# Tuning a minibinder against a SWIM-type domain

The target is a SWIM-type domain-containing protein from Eubacteriales.

Target sequence: MLRKLLGKVEAGRFGRALAGLQAGWQWEVRHRVFVARGVELRGKVKYSSKVYSVSISPKGASCSCDDFINRGVLCMHIAFVAMAELSHEAAERSAHRQVQEVRAGQ

Starting binder: GKSNSFKIFYEALIDIIIDVVASSGKSKEELVEIIKAVIKIAKKNGQEISKEIKEKAKEKLIKAFGMSEEEAEEILKA

The two are predicted to dock like this:
Amino acid sequence: MLRKLLGKVEAGRFGRALAGLQAGWQWEVRHRVFVARGVELRGKVKYSSKVYSVSISPKGASCSCDDFINRGVLCMHIAFVAMAELSHEAAERSAHRQVQEVRAGQ
Amino acid sequence: GKSNSFKIFYEALIDIIIDVVASSGKSKEELVEIIKAVIKIAKKNGQEISKEIKEKAKEKLIKAFGMSEEEAEEILKA
């Protein structure tokens, strides 16, 4: 679900989300729950004294920024969160596999 | 540790971004700039992308965008 969400982000906003990764934007997750169709996420994106509330679920995504509120589009903040969470999922999957291999390798 | 998690982050992100951009209809120029940005972040944090991930990424770039092997290597080297 997060990969498909990123694919729908307009190229300019995609690039600005990457600039956020480079600039060290914070993704502060308040809620992360795995469900049958994907993941439910709520939290805040923080940078340069700015704070934006972001929500992502299988049903859609939202942000408190003007770009989302006024245009209803997948903004750079939503794209940034999707990138951060995809990286987190990959890191957790790798860690879980290592634990499973240790237990199985007895 | 944080360095292992950060390294996994970069390798996963490169793989994910190549797949997403290759299927999204974005231009080769957009992909090149995106990949260079991720590599620069990795270098800034004192980590290099593994040879295995570089080879996988190289194959994806050649297949998806028709790059020469040399062009793909130069992008991944930056």
């Amino acid at each position: 679900m997060l990969r498909k969400l990123l694919g729908k982000v307009e190229a300019g906003r995609f690039g600005r989300a990457l600039a956020g990764l480079q600039a060290g934007w914070q993704w502060e997750v308040r809620h992360r729950v795995f469900v049958a169709r994907g993941v439910e996420l709520r939290g805040k994106v923080k940078y340069s004294s700015k704070v934006y509330s972001v929500s992502i679920s299988p049903k859609g995504a939202s942000c408190s920024c003007d770009d989302f509120i006024n245009r209803g589009v997948l903004c750079m903040h939503i794209a940034f969160v999707a990138m951060a969470e995809l990286s987190h999922e990959a890191a957790e999957r790798s860690a879980h596999r290592q634990v499973q291999e240790v237990r199985a390798g007895q | 540790g944080k360095s292992n998690s950060f390294k996994i982050f970069y390798e996963a992100l490169i793989d994910i971004i190549i797949d997403v951009v290759a299927s999204s209809g974005k231009s080769k120029e957009e992909l090149v700039e995106i990949i260079k940005a991720v590599i620069k972040i990795a270098k800034k944090n004192g980590q290099e992308i593994s040879k295995e991930i570089k080879e996988k990424a190289k194959e994806k770039l050649i297949k998806a965008f028709g790059m020469s092997e040399e062009e793909a290597e130069e992008i991944l080297k930056a």

Every structure and effect on binding here is a prediction, presumably a reasonable guess, and none has been measured.

## 1. V21F and I53T

The first variant changes V to F at position 21 and I to T at position 53. Predicted binding is stronger, and it becomes the parent.

In the binder's first helix, V21 only grazes target F14, whereas the larger F21 settles against it. Binder F9 also gains a backbone hydrogen bond to target S87, and binder Y10 meets target L21. Position 53, in the third helix, has no lasting contact either way, so the new aromatic pairing is the likelier cause.

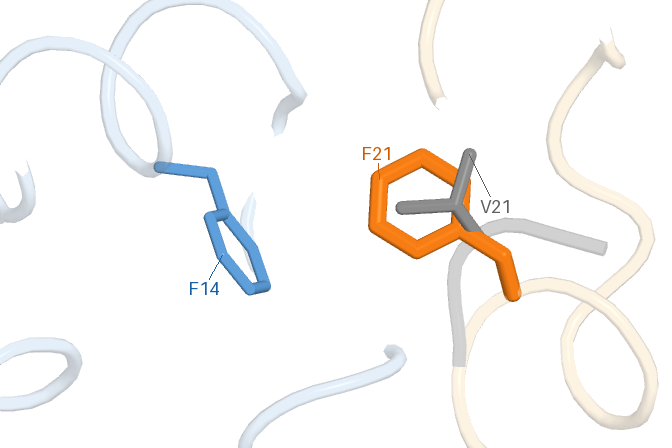
V21F beside target F14, with the old side chain in gray, the new one in orange and the target in blue. Dashes in these pictures mark polar contacts in a single prediction; the text counts only contacts that most of the models share.

## 2. I8T, F9L, L13T and F21T

Next come I to T at position 8, F to L at 9, L to T at 13 and F to T at 21. The variant falls far behind in the prediction, with no reliable bound structure.

In the parent, loop residue I8 rests on target L21 and A84, and F9 on target S87, H88 and A91. The first helix sets L13 against target M83 and S87, and F21 against target F14. Shrinking all four probably removes too much hydrophobic surface.

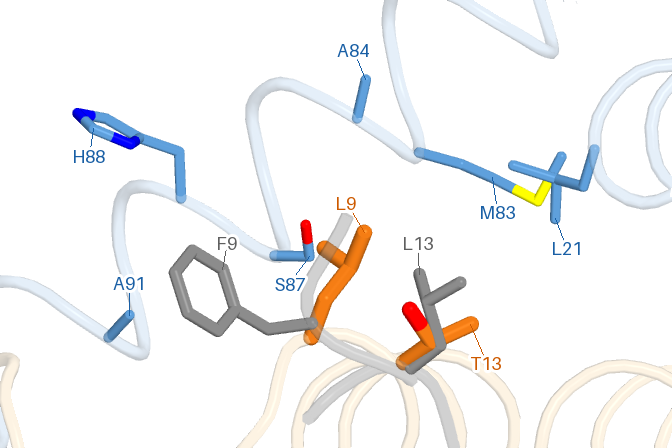
F9L and L13T overlaid on the parent's pose, near target M83, S87, H88 and A91.

## 3. I34N, I41V and K44S

The second helix takes I to N at position 34, I to V at 41 and K to S at 44. The modelled interaction gets weaker, so the parent stays.

N34 still lies against target F14 and L18, but V41 keeps only target Q22, where isoleucine also reached L18 and L21. S44 loses lysine's light touch on target Q22, and binder F9 and A12 slip off target H88 and S87, respectively. Thinner packing may explain the decline.

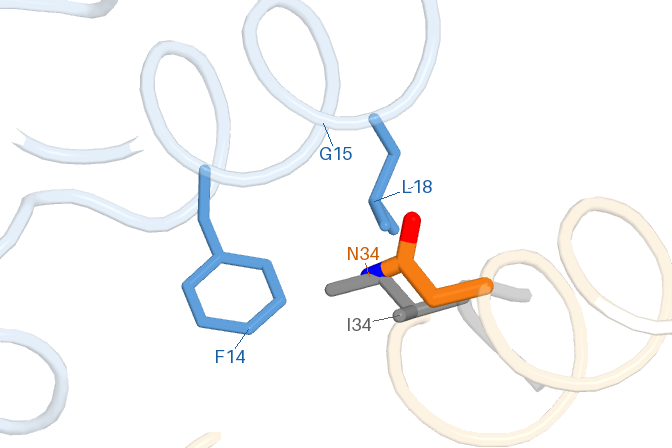
I34N with target F14, G15 and L18.

## 4. S5M and K44S

Here S goes to M at position 5 and K to S at 44. Predicted binding is essentially unchanged, and the parent is retained.

Neither side chain at loop position 5 holds on to the target. Binder position 44 gives up a marginal contact with target Q22, and binder V38 leaves target L18, apparently at little cost.

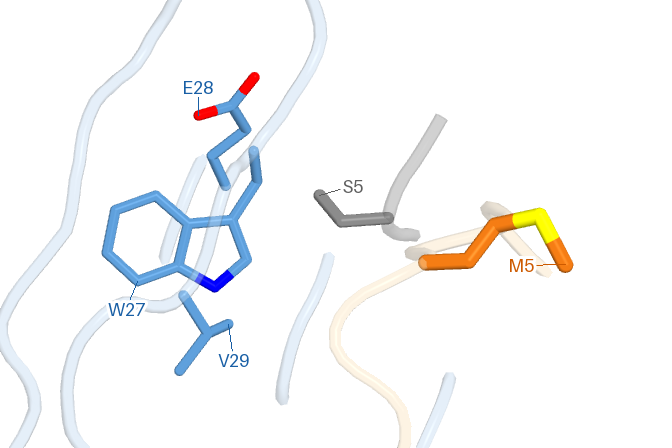
S5M with target W27, E28 and V29.

## 5. K2R, E11D, L13R and S24Q

This variant combines K to R at position 2, E to D at 11, L to R at 13 and S to Q at 24. It is far inferior by the score, and its placement on the target is uncertain.

Binder positions 2 and 11 had no stable contacts, which points toward the other mutations. R13 brings a charge to the site beside target M83, while Q24 needs more room than the serine that sat against target G7. Either could disrupt the fit.

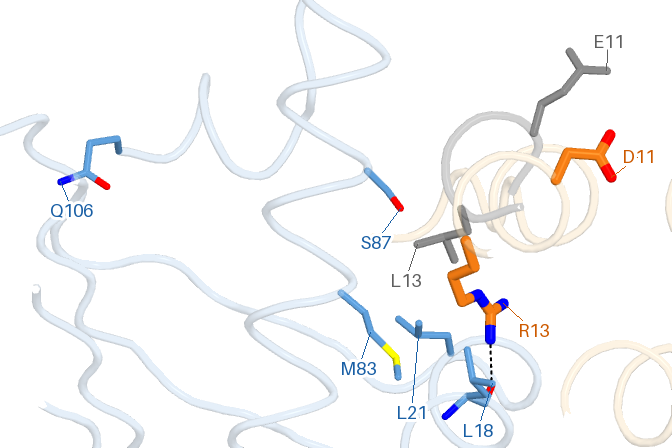
L13R and E11D, with target residues including L18, L21, M83 and S87.

## 6. F21H

A single mutation changes F to H at position 21. Predicted binding is much weaker, and no convincing complex forms.

Histidine keeps a ring but is more polar than the phenylalanine that lay against target F14. Since valine also supported a complex, this position seems to need hydrophobic character more than a ring as such.

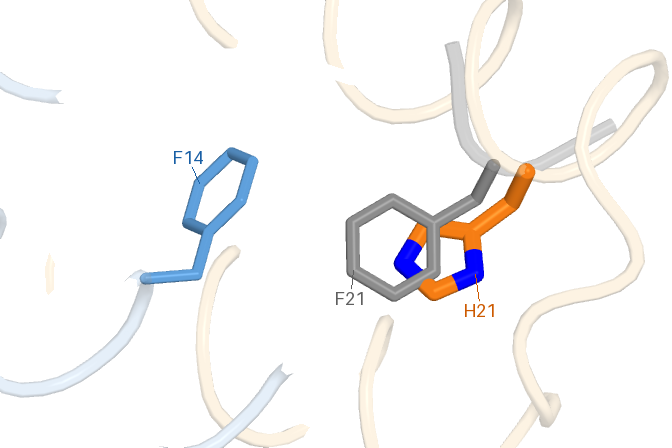
F21H overlaid on the parent's pose, beside target F14.

## 7. F9Q and L13F

The mutations are F to Q at position 9 and L to F at 13. The variant comes out far behind in the prediction, without a dependable pose.

Glutamine could still make binder F9's backbone hydrogen bond, but lacks its broad nonpolar face for target S87, H88 and A91. F13 remains hydrophobic yet may be too bulky beside target M83. The two effects cannot be separated.

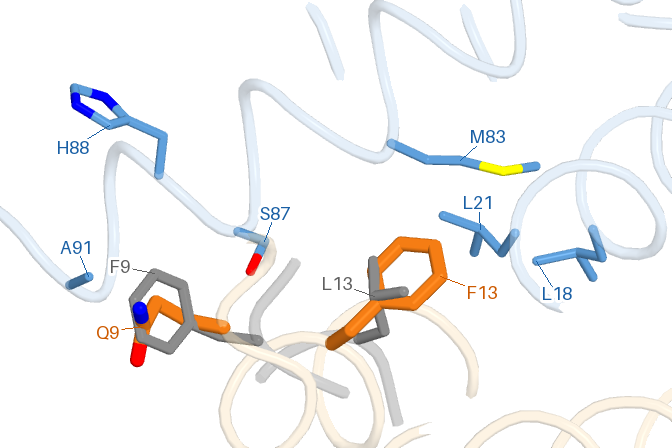
F9Q and L13F near target M83, S87, H88 and A91.

## 8. L13I, V20G and F21A

The first helix receives L to I at position 13, V to G at 20 and F to A at 21. The modelled interaction gets far weaker, leaving the binding arrangement unresolved.

Glycine and alanine remove most of what touched target R3, L6 and F14, and glycine also tends to destabilize helices. Those losses could be enough, so this says little about isoleucine beside target M83.

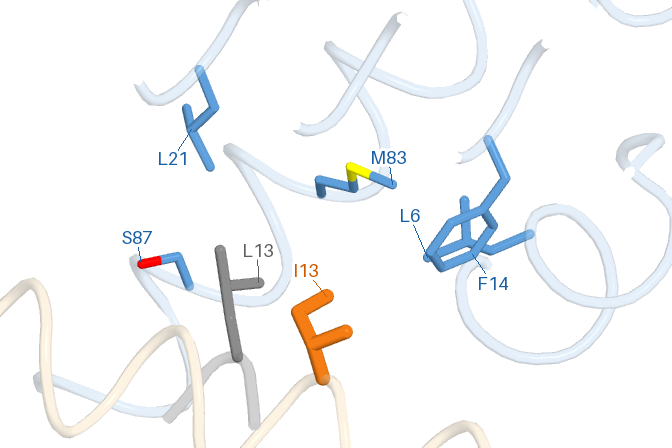
L13I with target residues including L21, M83 and S87.

## 9. V20A and K44M

Now V becomes A at position 20 and K becomes M at 44. Predicted binding weakens, and neither mutation is kept.

Binder V20 nestled against target R3 and L6, but alanine only brushes target G7 and F14. M44 finds no lasting partner. Contacts shift elsewhere too, including a new salt bridge from binder D15 to target R3, but the gains apparently fail to offset the lost packing.

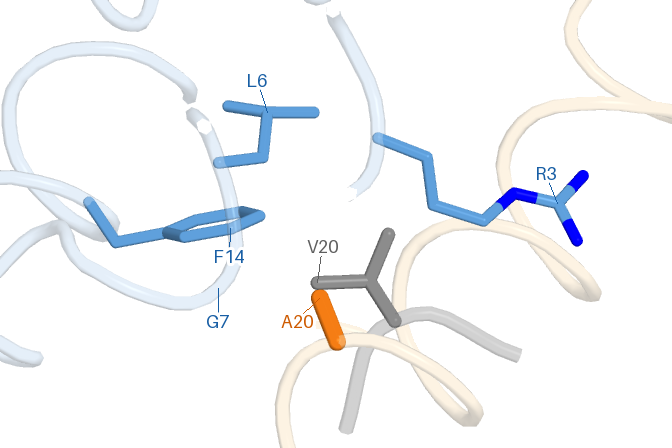
V20A with target R3, L6, G7 and F14.

## 10. K2P and N45K

This pair is K to P at position 2 and N to K at 45. It comes out ahead in the prediction and becomes the parent.

In the second helix, lysine's longer side chain just reaches target L21, Q22 and G24, where asparagine had no regular contact. P2 stays off the target but might stiffen the N-terminal loop, whose F6 now meets target R32. Either mutation could be responsible.

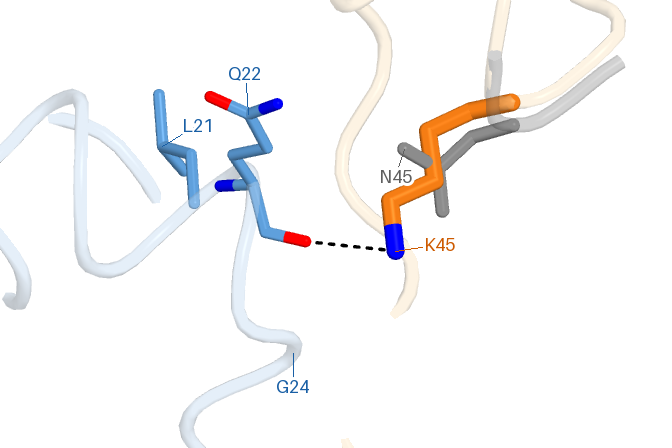
N45K with target L21, Q22 and G24.

## 11. N4L

The only mutation is N to L at position 4. Predicted binding holds about level, so the parent keeps N4.

Asparagine at this loop position skims target W27 and E28. Leucine does the same and adds target V29, probably too lightly to bury much of its surface.

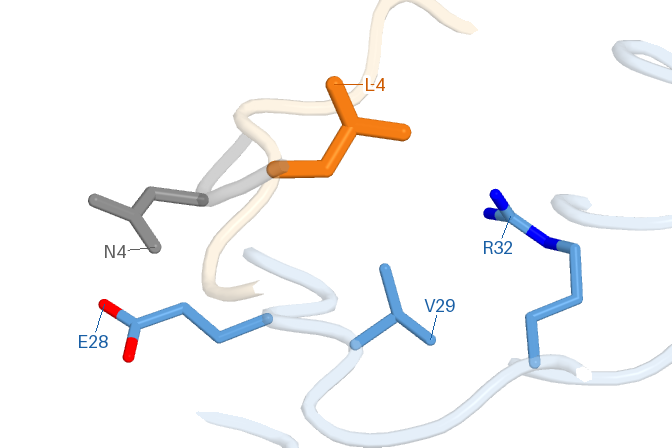
N4L with target E28, V29 and R32.

## 12. I34N, A37K, V38A and I39V

The second helix changes from I to N at position 34, A to K at 37, V to A at 38 and I to V at 39. The result is superior by the score, and all four carry forward.

N34 retains isoleucine's contacts with target F14 and L18 and adds a hydrogen bond to the backbone of target G15, which an isoleucine side chain cannot make. K37 lightly touches target G15 and L18, A38 and V39 have no persistent contacts, and binder L13 gains target L18. N34 lacked this hydrogen bond in variant 3, so its value may depend on its neighbors.

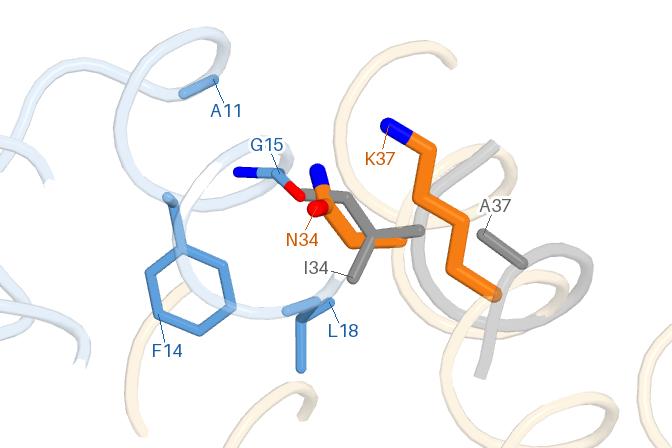
I34N and A37K with target A11, F14, G15 and L18.

## 13. I17T, S24A and I41V

This variant takes I to T at position 17, S to A at 24 and I to V at 41. The modelled interaction gets stronger, making it the new parent.

In the first helix, T17 stays on target F14 and A24 on target G7. In the second, V41 holds target Q22 but lets go of L18. Binder N34 adds a hydrogen bond to the backbone of target A11, and binder K37 and L13 settle onto target G15 and M83, respectively. Smaller side chains may let the helices seat more closely, though V41 also appeared in variant 3, so smaller is not automatically better.

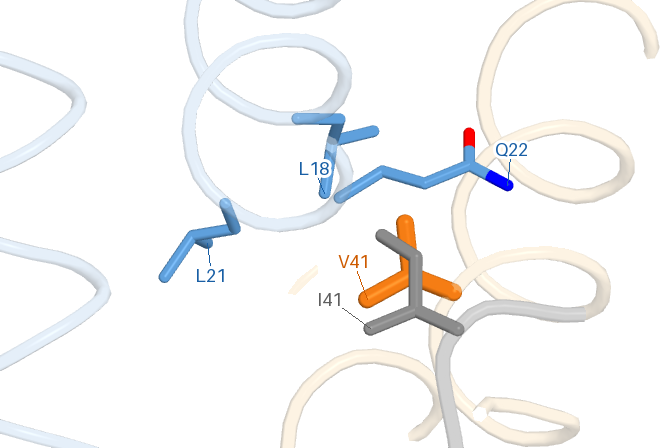
I41V with target L18, L21 and Q22.

## 14. S3N, I8D, T17E and D19E

Next are S to N at position 3, I to D at 8, T to E at 17 and D to E at 19. Predicted binding is far weaker, with no trustworthy pose.

Charges replace binder I8, which lay against target S94, and binder T17, which lay against target F14. Burying a carboxylate beside that ring would probably be costly. E19 might also disturb the salt bridge to target R3, while binder position 3 had no contact to lose.

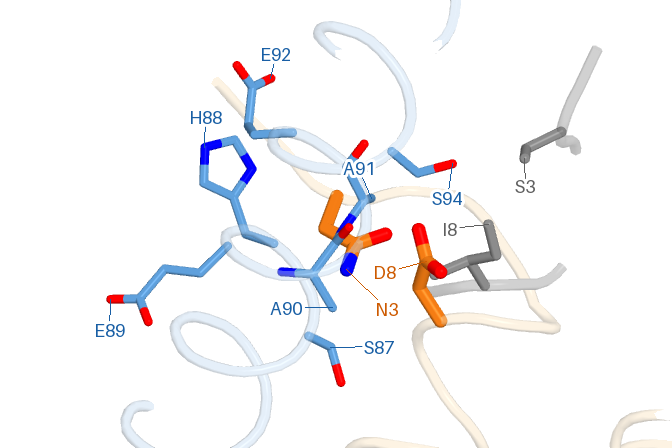
I8D and S3N overlaid on the parent's pose, near target S87, H88, A91 and S94.

## 15. N4L

N to L at position 4 returns on the current parent. The variant comes out ahead in the prediction and is adopted.

Neither residue at position 4 keeps a target contact, but binder F6 gains target W27 and A84, and binder I8 also gains A84. Leucine seems to act indirectly, perhaps by repositioning the loop. The same mutation made no difference in variant 11, so the background matters.

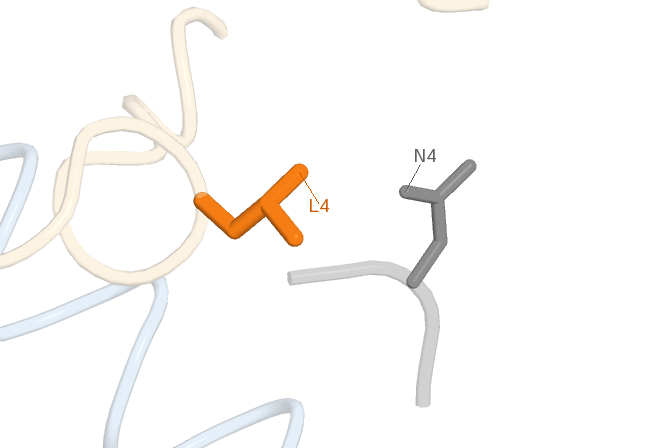
N4L, with the earlier binder overlaid on the new pose and no target residue close enough to draw.

## 16. E30F and A38D

The second helix takes E to F at position 30 and A to D at 38. This variant is far inferior by the score and has no well-defined position on the target.

In the parent, E30 rests on target A11 and A38 on target L18. A rigid ring may crowd the first site, and aspartate puts a charge against a hydrophobic side chain at the second.

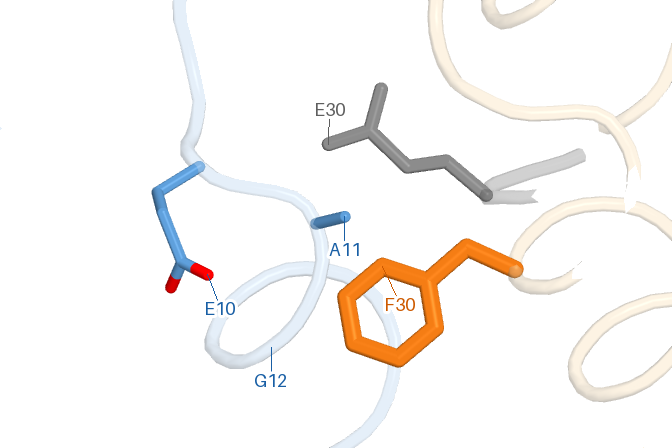
E30F with target E10, A11 and G12.

## 17. K7E, D15L, E30K and N34S

The mutations are K to E at position 7, D to L at 15, E to K at 30 and N to S at 34. The modelled interaction gets much weaker, so the parent stands.

Despite their charge reversals, binder E7 keeps its backbone hydrogen bond to target H88 and binder K30 still touches target A11. Binder L15 loses a faint contact with target R3. The clearest loss is at position 34, where the shorter serine still touches target F14 but no longer bonds to the backbone of A11 and G15. That is a plausible cause, though not an isolated one.

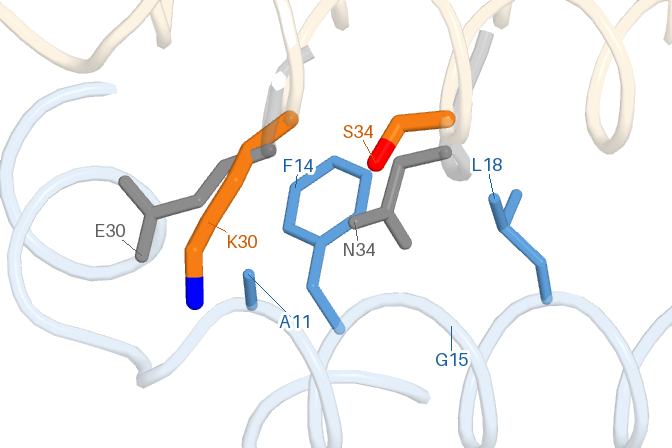
N34S and E30K with target A11, F14, G15 and L18.

## 18. S5M and K44S

S to M at position 5 and K to S at 44 are tried on the current parent. Predicted binding is weaker, and both are dropped.

Binder M5 now lies against target A91 and E92, and binder S44 against target Q22. However, binder F6 loses target W27, A84 and H88. A pair that was neutral in variant 4 now appears to pull the loop away from a better arrangement.

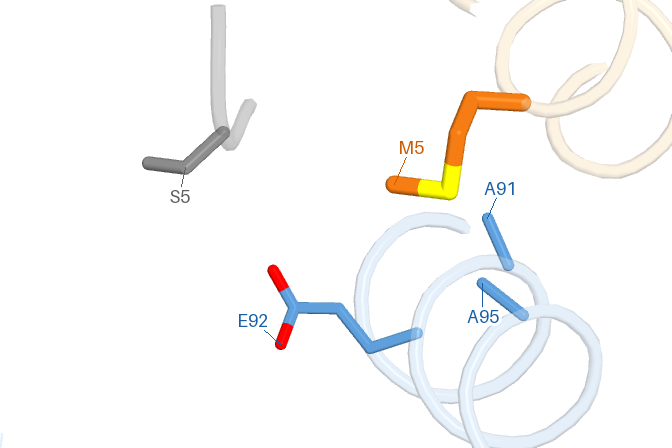
S5M with target A91, E92 and A95, the earlier binder overlaid on the new pose.

## The resulting design

The best design is variant 15, which accumulates the mutations of variants 1, 10, 12, 13 and 15. Its predicted binding is far stronger than the starting binder's, and its interface is modelled with confidence.

Final binder: GPSLSFKIFYEALIDITIDVFASAGKSKEELVENIKKAVKVAKKKGQEISKETKEKAKEKLIKAFGMSEEEAEEILKA

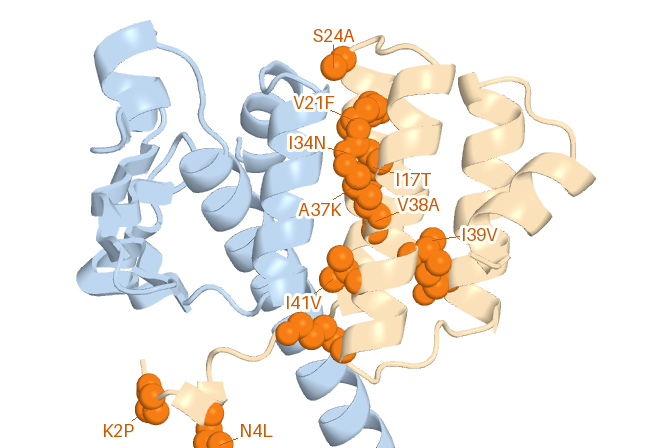
The final complex, with the target in pale blue, the binder in pale orange and side chains that differ from the start as orange spheres.

## What this target wants

The predictions favor a hydrophobic stripe on the binder's first helix: L13 against target L18, L21 and M83, I16 against target L86, V20 against target R3 and L6, and F21 against target A11 and F14. Around it, binder D19 forms a salt bridge with target R3, and the compact T17 and A24 fit against target F14 and G7.

In the N-terminal loop, they favor large nonpolar side chains at F6, I8 and F9, covering target W27 and the helix from A84 to A91. The backbones of binder K7 and F9 bond to target H88 and S87.

Farther along, they favor polar groups that reach the target's backbone: binder K26 to target V9, N34 to target A11 and G15, and K45 to target Q22. Modest nonpolar residues at binder positions 38 and 41 suit target L18.

The clearest thing to avoid is a polar residue at binder position 21. Variants with several mutations also argue, less directly, against charges at 8, 13, 17 or 38, shrinking 9 or 20, shortening N34 and dislodging F6. Because a mutation's predicted effect can change with its background, it is worth retesting as the design evolves.